The target is 2-amino-4-hydroxy-6-hydroxymethyldihydropteridine pyrophosphokinase from Pseudomonadota.

Target sequence: MKLAYVALGANLGDPIATVRAAIEALAALPGHRLKAVSSLYRTAPVGLLGQPDFINAVVALETPLLPESLLAELFAIEARFGRQRGIRNAPRTLDLDLLFHGDSHSDDPRLTLPHPRMHERAFVLAPLAEIAPAFILPGHGPITGLLDACADQGIERLPATALAA

Starting nanobody binder, numbered sequentially: QLQLVESGGGLVQPGGSLRLSCEASGSDFGLYLMAWYRQAPGKQRELVAWINYFGVTDYADSVKGRFTISRDNAKNTVYLQMNSLRPEDTAIYYCAAEKRDLRDHTEHWGKGTPVTVSS

Predicted structure:
Amino acid sequence: MKLAYVALGANLGDPIATVRAAIEALAALPGHRLKAVSSLYRTAPVGLLGQPDFINAVVALETPLLPESLLAELFAIEARFGRQRGIRNAPRTLDLDLLFHGDSHSDDPRLTLPHPRMHERAFVLAPLAEIAPAFILPGHGPITGLLDACADQGIERLPATALAA
Amino acid sequence: QLQLVESGGGLVQPGGSLRLSCEASGSDFGLYLMAWYRQAPGKQRELVAWINYFGVTDYADSVKGRFTISRDNAKNTVYLQMNSLRPEDTAIYYCAAEKRDLRDHTEHWGKGTPVTVSS
Repeated sequence: MKLAYVALGANLGDPIATVRAAIEALAALPGHRLKAVSSLYRTAPVGLLGQPDFINAVVALETPLLPESLLAELFAIEARFGRQRGIRNAPRTLDLDLLFHGDSHSDDPRLTLPHPRMHERAFVLAPLAEIAPAFILPGHGPITGLLDACADQGIERLPATALAA
Repeated sequence: QLQLVESGGGLVQPGGSLRLSCEASGSDFGLYLMAWYRQAPGKQRELVAWINYFGVTDYADSVKGRFTISRDNAKNTVYLQMNSLRPEDTAIYYCAAEKRDLRDHTEHWGKGTPVTVSS
């Protein structure tokens, strides 16, 4: 069993309901166990005029799967949310990204681990810092300093009732 | 930019077979998840099958056991082998490619290839 960190994001339809359902889907994967779930965060759609705000979260998930197999499960979950709509050129309703998988390191451009751009994004760093505040990102430093460097990115932590409802 | 061209569609009798091909032009084909969608007249487009860049596949329930998706990264091509075809499989079939990184989505679509299953 390895501990993986997965980032969730949605901004279309009912994004709070979408992220909650995705967390449930991750927890339902055979042999998997949720170890931590961040709050939901509302975040600005940086650089995209007219886009609605995103709802973001990060989970820590115990997994028996290797990184490639876990990534395939993440794609399958995303496809279920998009596949049910069936609309051409429809925006995707759910994003799932693998941030870490135990101590795995990969330079494979198909699956780079740790995720190569998380240190630049408040919508990943804030929920990750909530559930793993002592985290030091390899090659980048403590998560709290990295989050401070993203202070210009609009982000709002939602109350716990948003996740429970 | 990735461009996708489908081929292999046509008229076939029920119970017959067709093999669709989708050839990609451009770089980085091996980094894309590839998918087939179909749209019948008067219906919404639906996902038929996908294959990721590690070769993991999934299928719509309506085609499981009859259709097989595969990819050949050396030829920048994805295939859909369609066996035991039924009139309900009649549709325009579209090839799609997706690459994603956090919020950044790149999505490409082909123009489609028609498939008609009829006596």

All structures and binding changes here are computed predictions, not measurements.

## Round 1: L102N

What happens to predicted affinity when L102N is introduced into the binder's CDR3?

Predicted affinity falls. L102 rests against target D97, H115, F123 and V124, and its backbone hydrogen-bonds to D97. The variant has no reliable pose, but a polar amide probably suits this partly hydrophobic patch poorly. The starting sequence remains the working design.

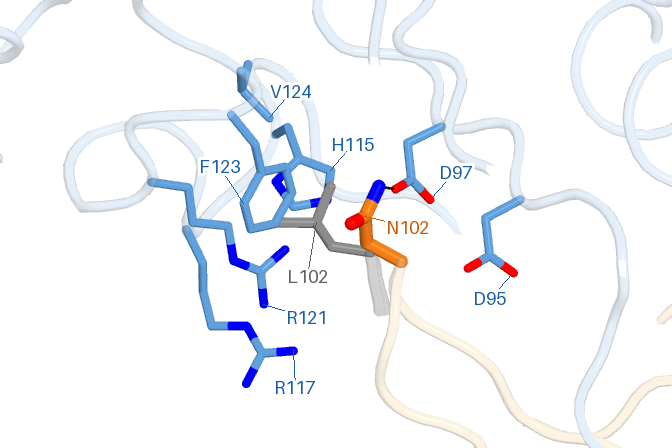
L102N near target D97, H115, F123 and V124, with the old side chain gray, the new one orange and target residues blue. Each close-up shows one of several predicted models, with close polar atoms joined by dashes; the discussion ignores those that don't recur across predictions.

## Round 2: F54G

Does F54G, in the binder's CDR2, disrupt its modelled association with the target?

Yes, association is predicted to weaken. Binder F54 lies against target E68, L71, R110 and L111. Glycine has no side chain to fill that space, a likely cost, although the variant's placement is uncertain. F54 stays.

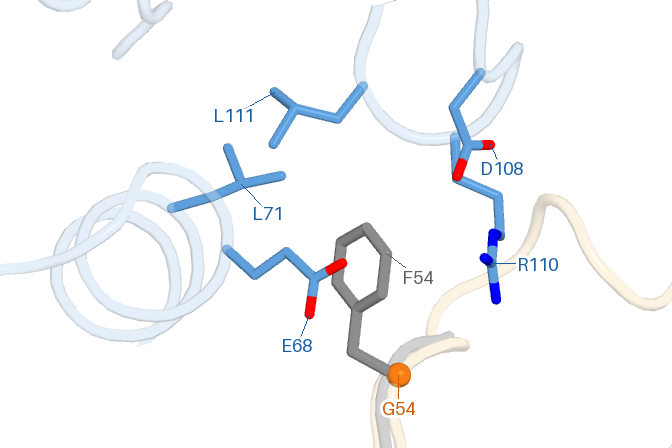
F54G laid onto the earlier pose, near target E68, L71, R110 and L111.

## Round 3: R103F

What is the call on R103F in CDR3: keep, cut or indifferent?

Cut; predicted binding worsens. Binder R103 hydrogen-bonds to target T43, N56 and the backbone of A44, and leans on target F54 and F123. Where the new ring would sit is unclear, but it cannot supply those hydrogen bonds, which may explain the loss.

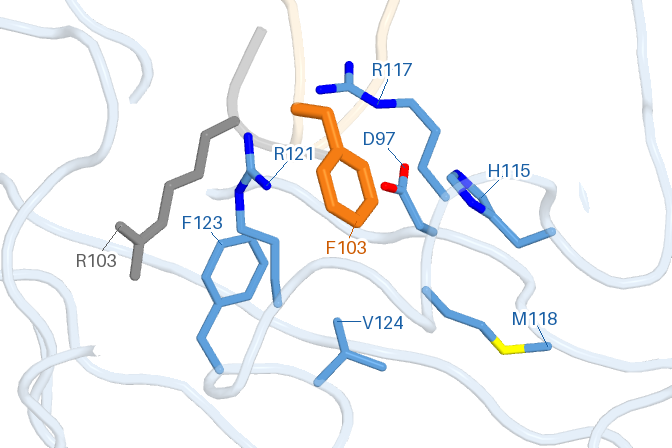
R103F with target H115, R117, R121 and F123.

## Round 4: R103G

How does predicted affinity respond to R103G at the same binder position?

It is predicted to drop, so R103 stays. Glycine removes both the group that bonds to target T43, A44 and N56 and the bulk that meets target F54 and F123. No dependable pose emerges, so blaming these losses is an inference.

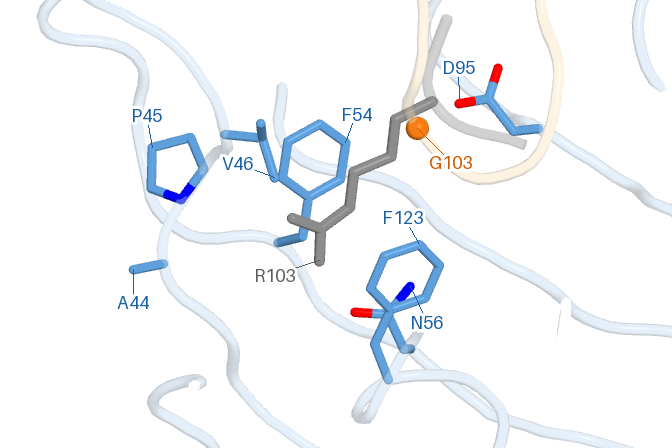
R103G with target A44, F54, N56 and F123.

## Round 5: L102T

Is L102T in CDR3 expected to disrupt association?

Yes, modelled association suffers, and L102 is retained. Threonine is shorter and more polar than leucine and may cover target H115, F123 and V124 less well. The variant cannot be placed with confidence, but together with L102N it suggests that this site prefers a larger nonpolar surface.

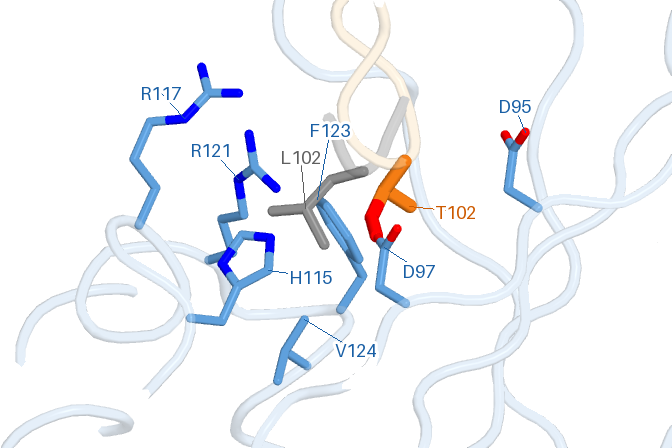
L102T with target D97, H115, F123 and V124.

## Round 6: R100K

Keep, cut or indifferent: where does R100K in CDR3 land?

Keep; predicted binding improves. Both side chains form salt bridges with target E78 and D97 and a hydrogen bond to the backbone of target L96. Arginine also sits close to the positive target R92, whereas lysine does not, so reduced repulsion is a plausible reason. Although binder N52 loses its contact with target F75, R100K enters the working design.

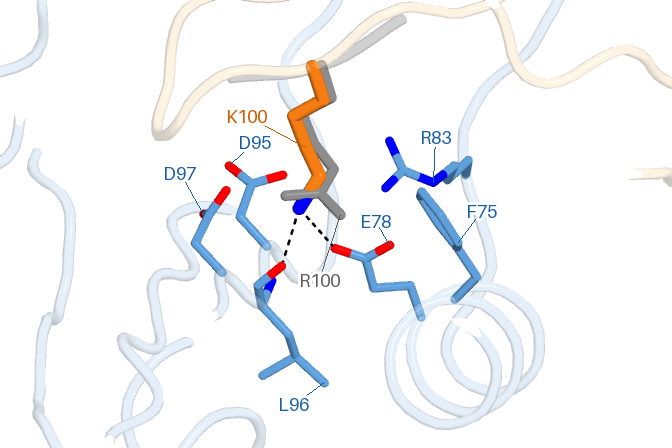
R100K with target E78, L96 and D97.

## Round 7: H105R

What happens to computed affinity when CDR3 takes H105R?

Computed affinity holds about steady. Binder H105 touches target R92 and hydrogen-bonds to target D95. Arginine keeps the R92 contact, adds a backbone hydrogen bond to it and forms a salt bridge with D95, while binder N52 regains target F75. However, its charge sits near target R85 and R92, which may cancel the gains. H105 stays.

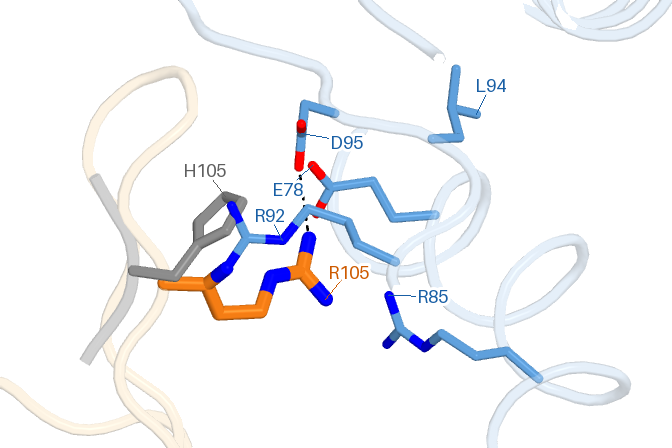
H105R with target R85, R92 and D95.

## Round 8: Y53Q

Does Y53Q in CDR2 disrupt the predicted association?

No, association is predicted to strengthen. In the working design, Y53 contacts target L71 and R110, and its backbone hydrogen-bonds to R110. Glutamine retains only the packing against R110, while binder R103 picks up target L48. These contacts do not readily explain the gain. Y53Q is carried forward with R100K.

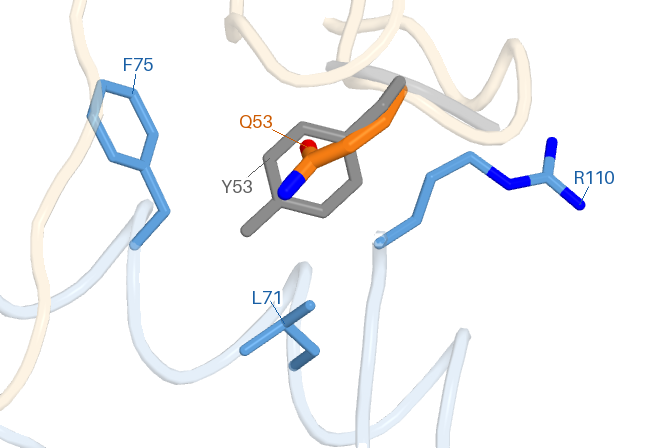
Y53Q with target L71, F75 and R110.

## Round 9: F54G

With K100 and Q53 in place, is the binder mutation F54G one to keep, cut or treat with indifference?

Cut; predicted binding worsens sharply. Binder F54 now rests on target E68, R110 and L111, and the glycine variant again lacks a trustworthy pose. Lost packing is the likely cause, though the contacts do not show why the drop is larger in this background.

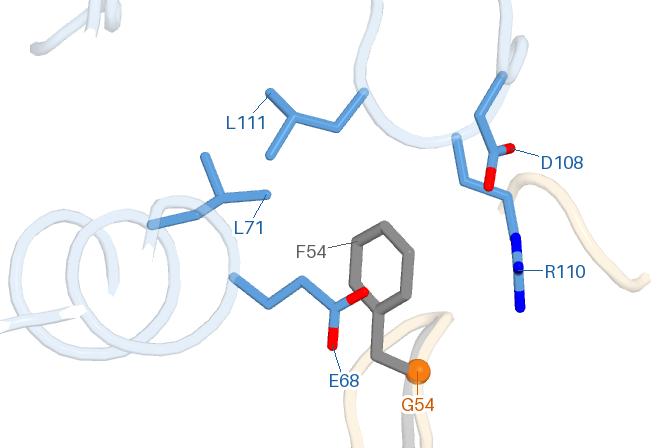
F54G overlaid on the working design's pose, near target E68, R110 and L111.

## Round 10: F54L

What does F54L in the binder's CDR2 do to predicted affinity?

Predicted affinity declines. Leucine reaches the same target residues as phenylalanine, E68, R110 and L111, so the partners alone do not explain the result. Taken with the glycine variants, it suggests that the broad aromatic ring fills this site better than smaller residues do. F54 is retained.

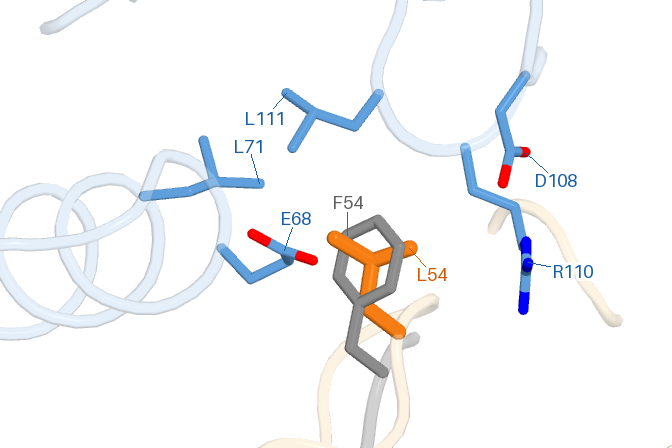
F54L with target E68, R110 and L111.

## Round 11: D101E

Does D101E in CDR3 disrupt the modelled association?

Yes, the predicted disruption is severe. Binder D101 hydrogen-bonds to target H115 and makes both packing contact and a salt bridge with target R117. Glutamate keeps the R117 interactions and avoids the like charge of target D97, but touches H115 without the hydrogen bond.

Nearby, binder R103 loses its hydrogen bond to target N56 and its contact with target L48. Binder K100 loses contact with target D95, and binder L102 gains one with R117. The longer side chain may unsettle a closely fitted loop, and D101 stays.

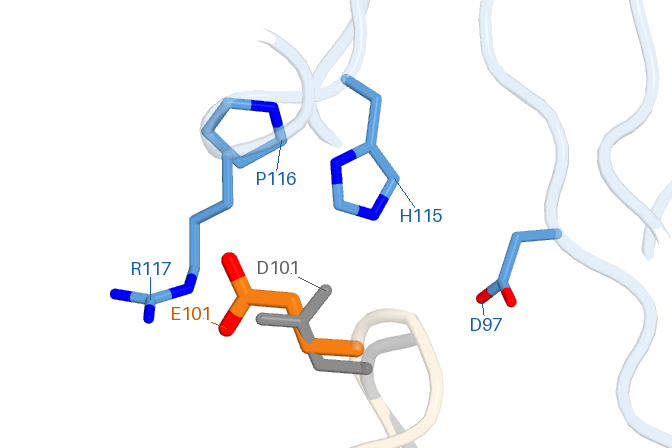
D101E with target D97, H115 and R117.

## Round 12: L31E

What is the verdict on L31E in CDR1: keep, cut or indifferent?

Indifferent; predicted binding is essentially flat. Binder L31 touches target P109 and R110. Glutamate touches only P109 and forms no salt bridge with R110, while binder K100 loses contact with target D95. The lost contacts appear to matter little, and the working design keeps L31.

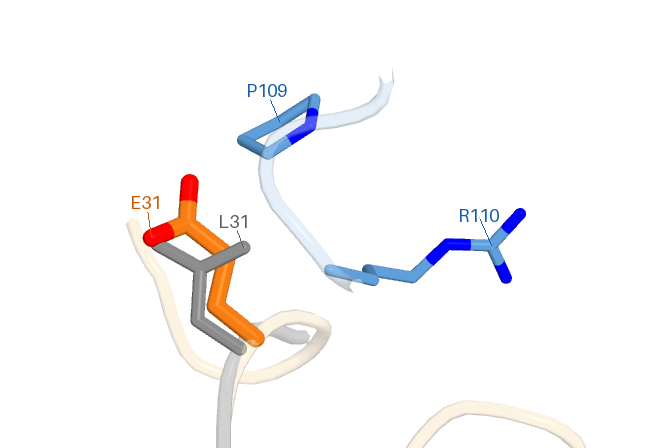
L31E with target P109 and R110.

## Round 13: V56I

What happens to predicted affinity when V56I is introduced into CDR2?

Predicted affinity rises. Valine and isoleucine both sit against A72 in a target helix. No new partner accounts for the gain, but the extra carbon may fit more snugly over the small alanine. V56I joins the working design.

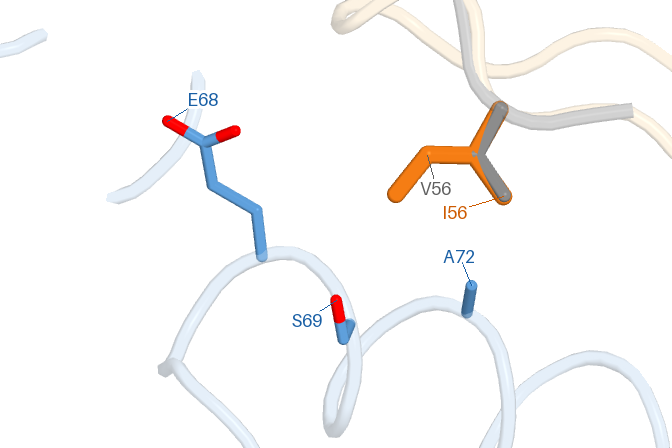
V56I with target E68, S69 and A72.

## Round 14: L33Y

Is L33Y in CDR1 predicted to disrupt association?

Yes, computed association weakens. Binder L33 lies against target F75. Tyrosine preserves that contact and adds a hydrogen bond to the backbone of target L71. Accommodating the larger ring or burying its hydroxyl may cost more than the bond returns. L33 stays.

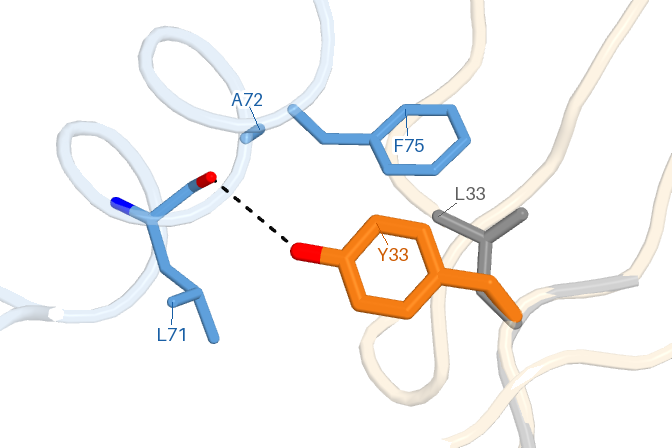
L33Y with target L71, A72 and F75.

## Round 15: R103N

Keep, cut or indifferent: which fits R103N in CDR3?

Cut; modelled binding worsens. Asparagine still touches target F54 and F123 and hydrogen-bonds to target N56, but lacks arginine's bonds to target T43 and A44. Binder K100 gains packing against target E78 and L96 yet loses its salt bridge with target D97, which now lies near the like charge of binder D101. With phenylalanine and glycine also faring worse, the site seems to need both reach and hydrogen-bond donors.

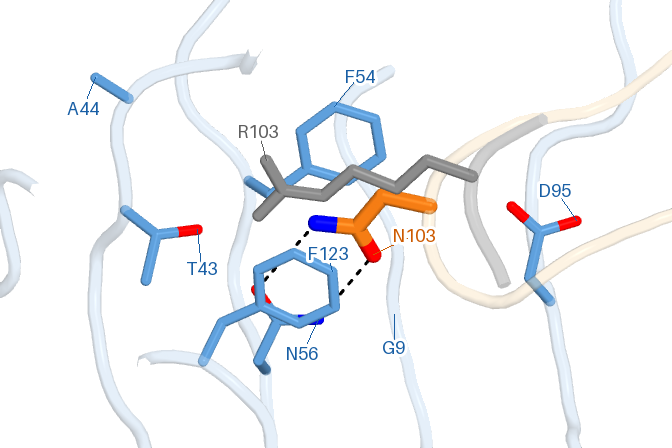
R103N with target T43, A44, F54, N56 and F123.

## What the target wants

The best design overall carries R100K, Y53Q and V56I. It has a confidently modelled interface and is predicted to bind far better than the start.

Final sequence: QLQLVESGGGLVQPGGSLRLSCEASGSDFGLYLMAWYRQAPGKQRELVAWINQFGITDYADSVKGRFTISRDNAKNTVYLQMNSLRPEDTAIYYCAAEKKDLRDHTEHWGKGTPVTVSS

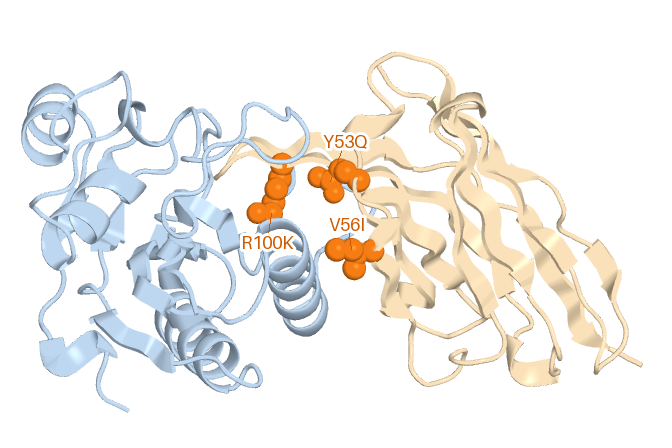
The whole final complex, with the target pale blue, the binder pale orange and the side chains changed by R100K, Y53Q and V56I as orange spheres.

The predictions favor a closely fitted CDR3. At binder position 100, lysine pairs with target E78 and D97 while staying clear of target R92. Position 101 favors the short aspartate for target H115 and R117, and 102 favors hydrophobic leucine against target F123 and V124. At 103, arginine has the reach to hydrogen-bond with target T43, A44 and N56.

In the other binder loops, the predictions favor aromatic F54 against target E68, R110 and L111, isoleucine at 56 over target A72, and leucine at 33 on target F75. Glutamine is preferred to tyrosine at 53, for unclear reasons. Binder positions 31 and 105 each tolerate the one alternative tried. The final model also pairs binder E98, D104 and E107 with target R92, R121 and R85, respectively, though no round tests these salt bridges.

The predictions argue against shrinking binder F54, putting small polar residues at 102, lengthening D101, replacing R103 or placing tyrosine at 33. On this surface, an added hydrogen bond or salt bridge does not ensure better predicted binding, and a single extra carbon can help or harm depending on where it sits.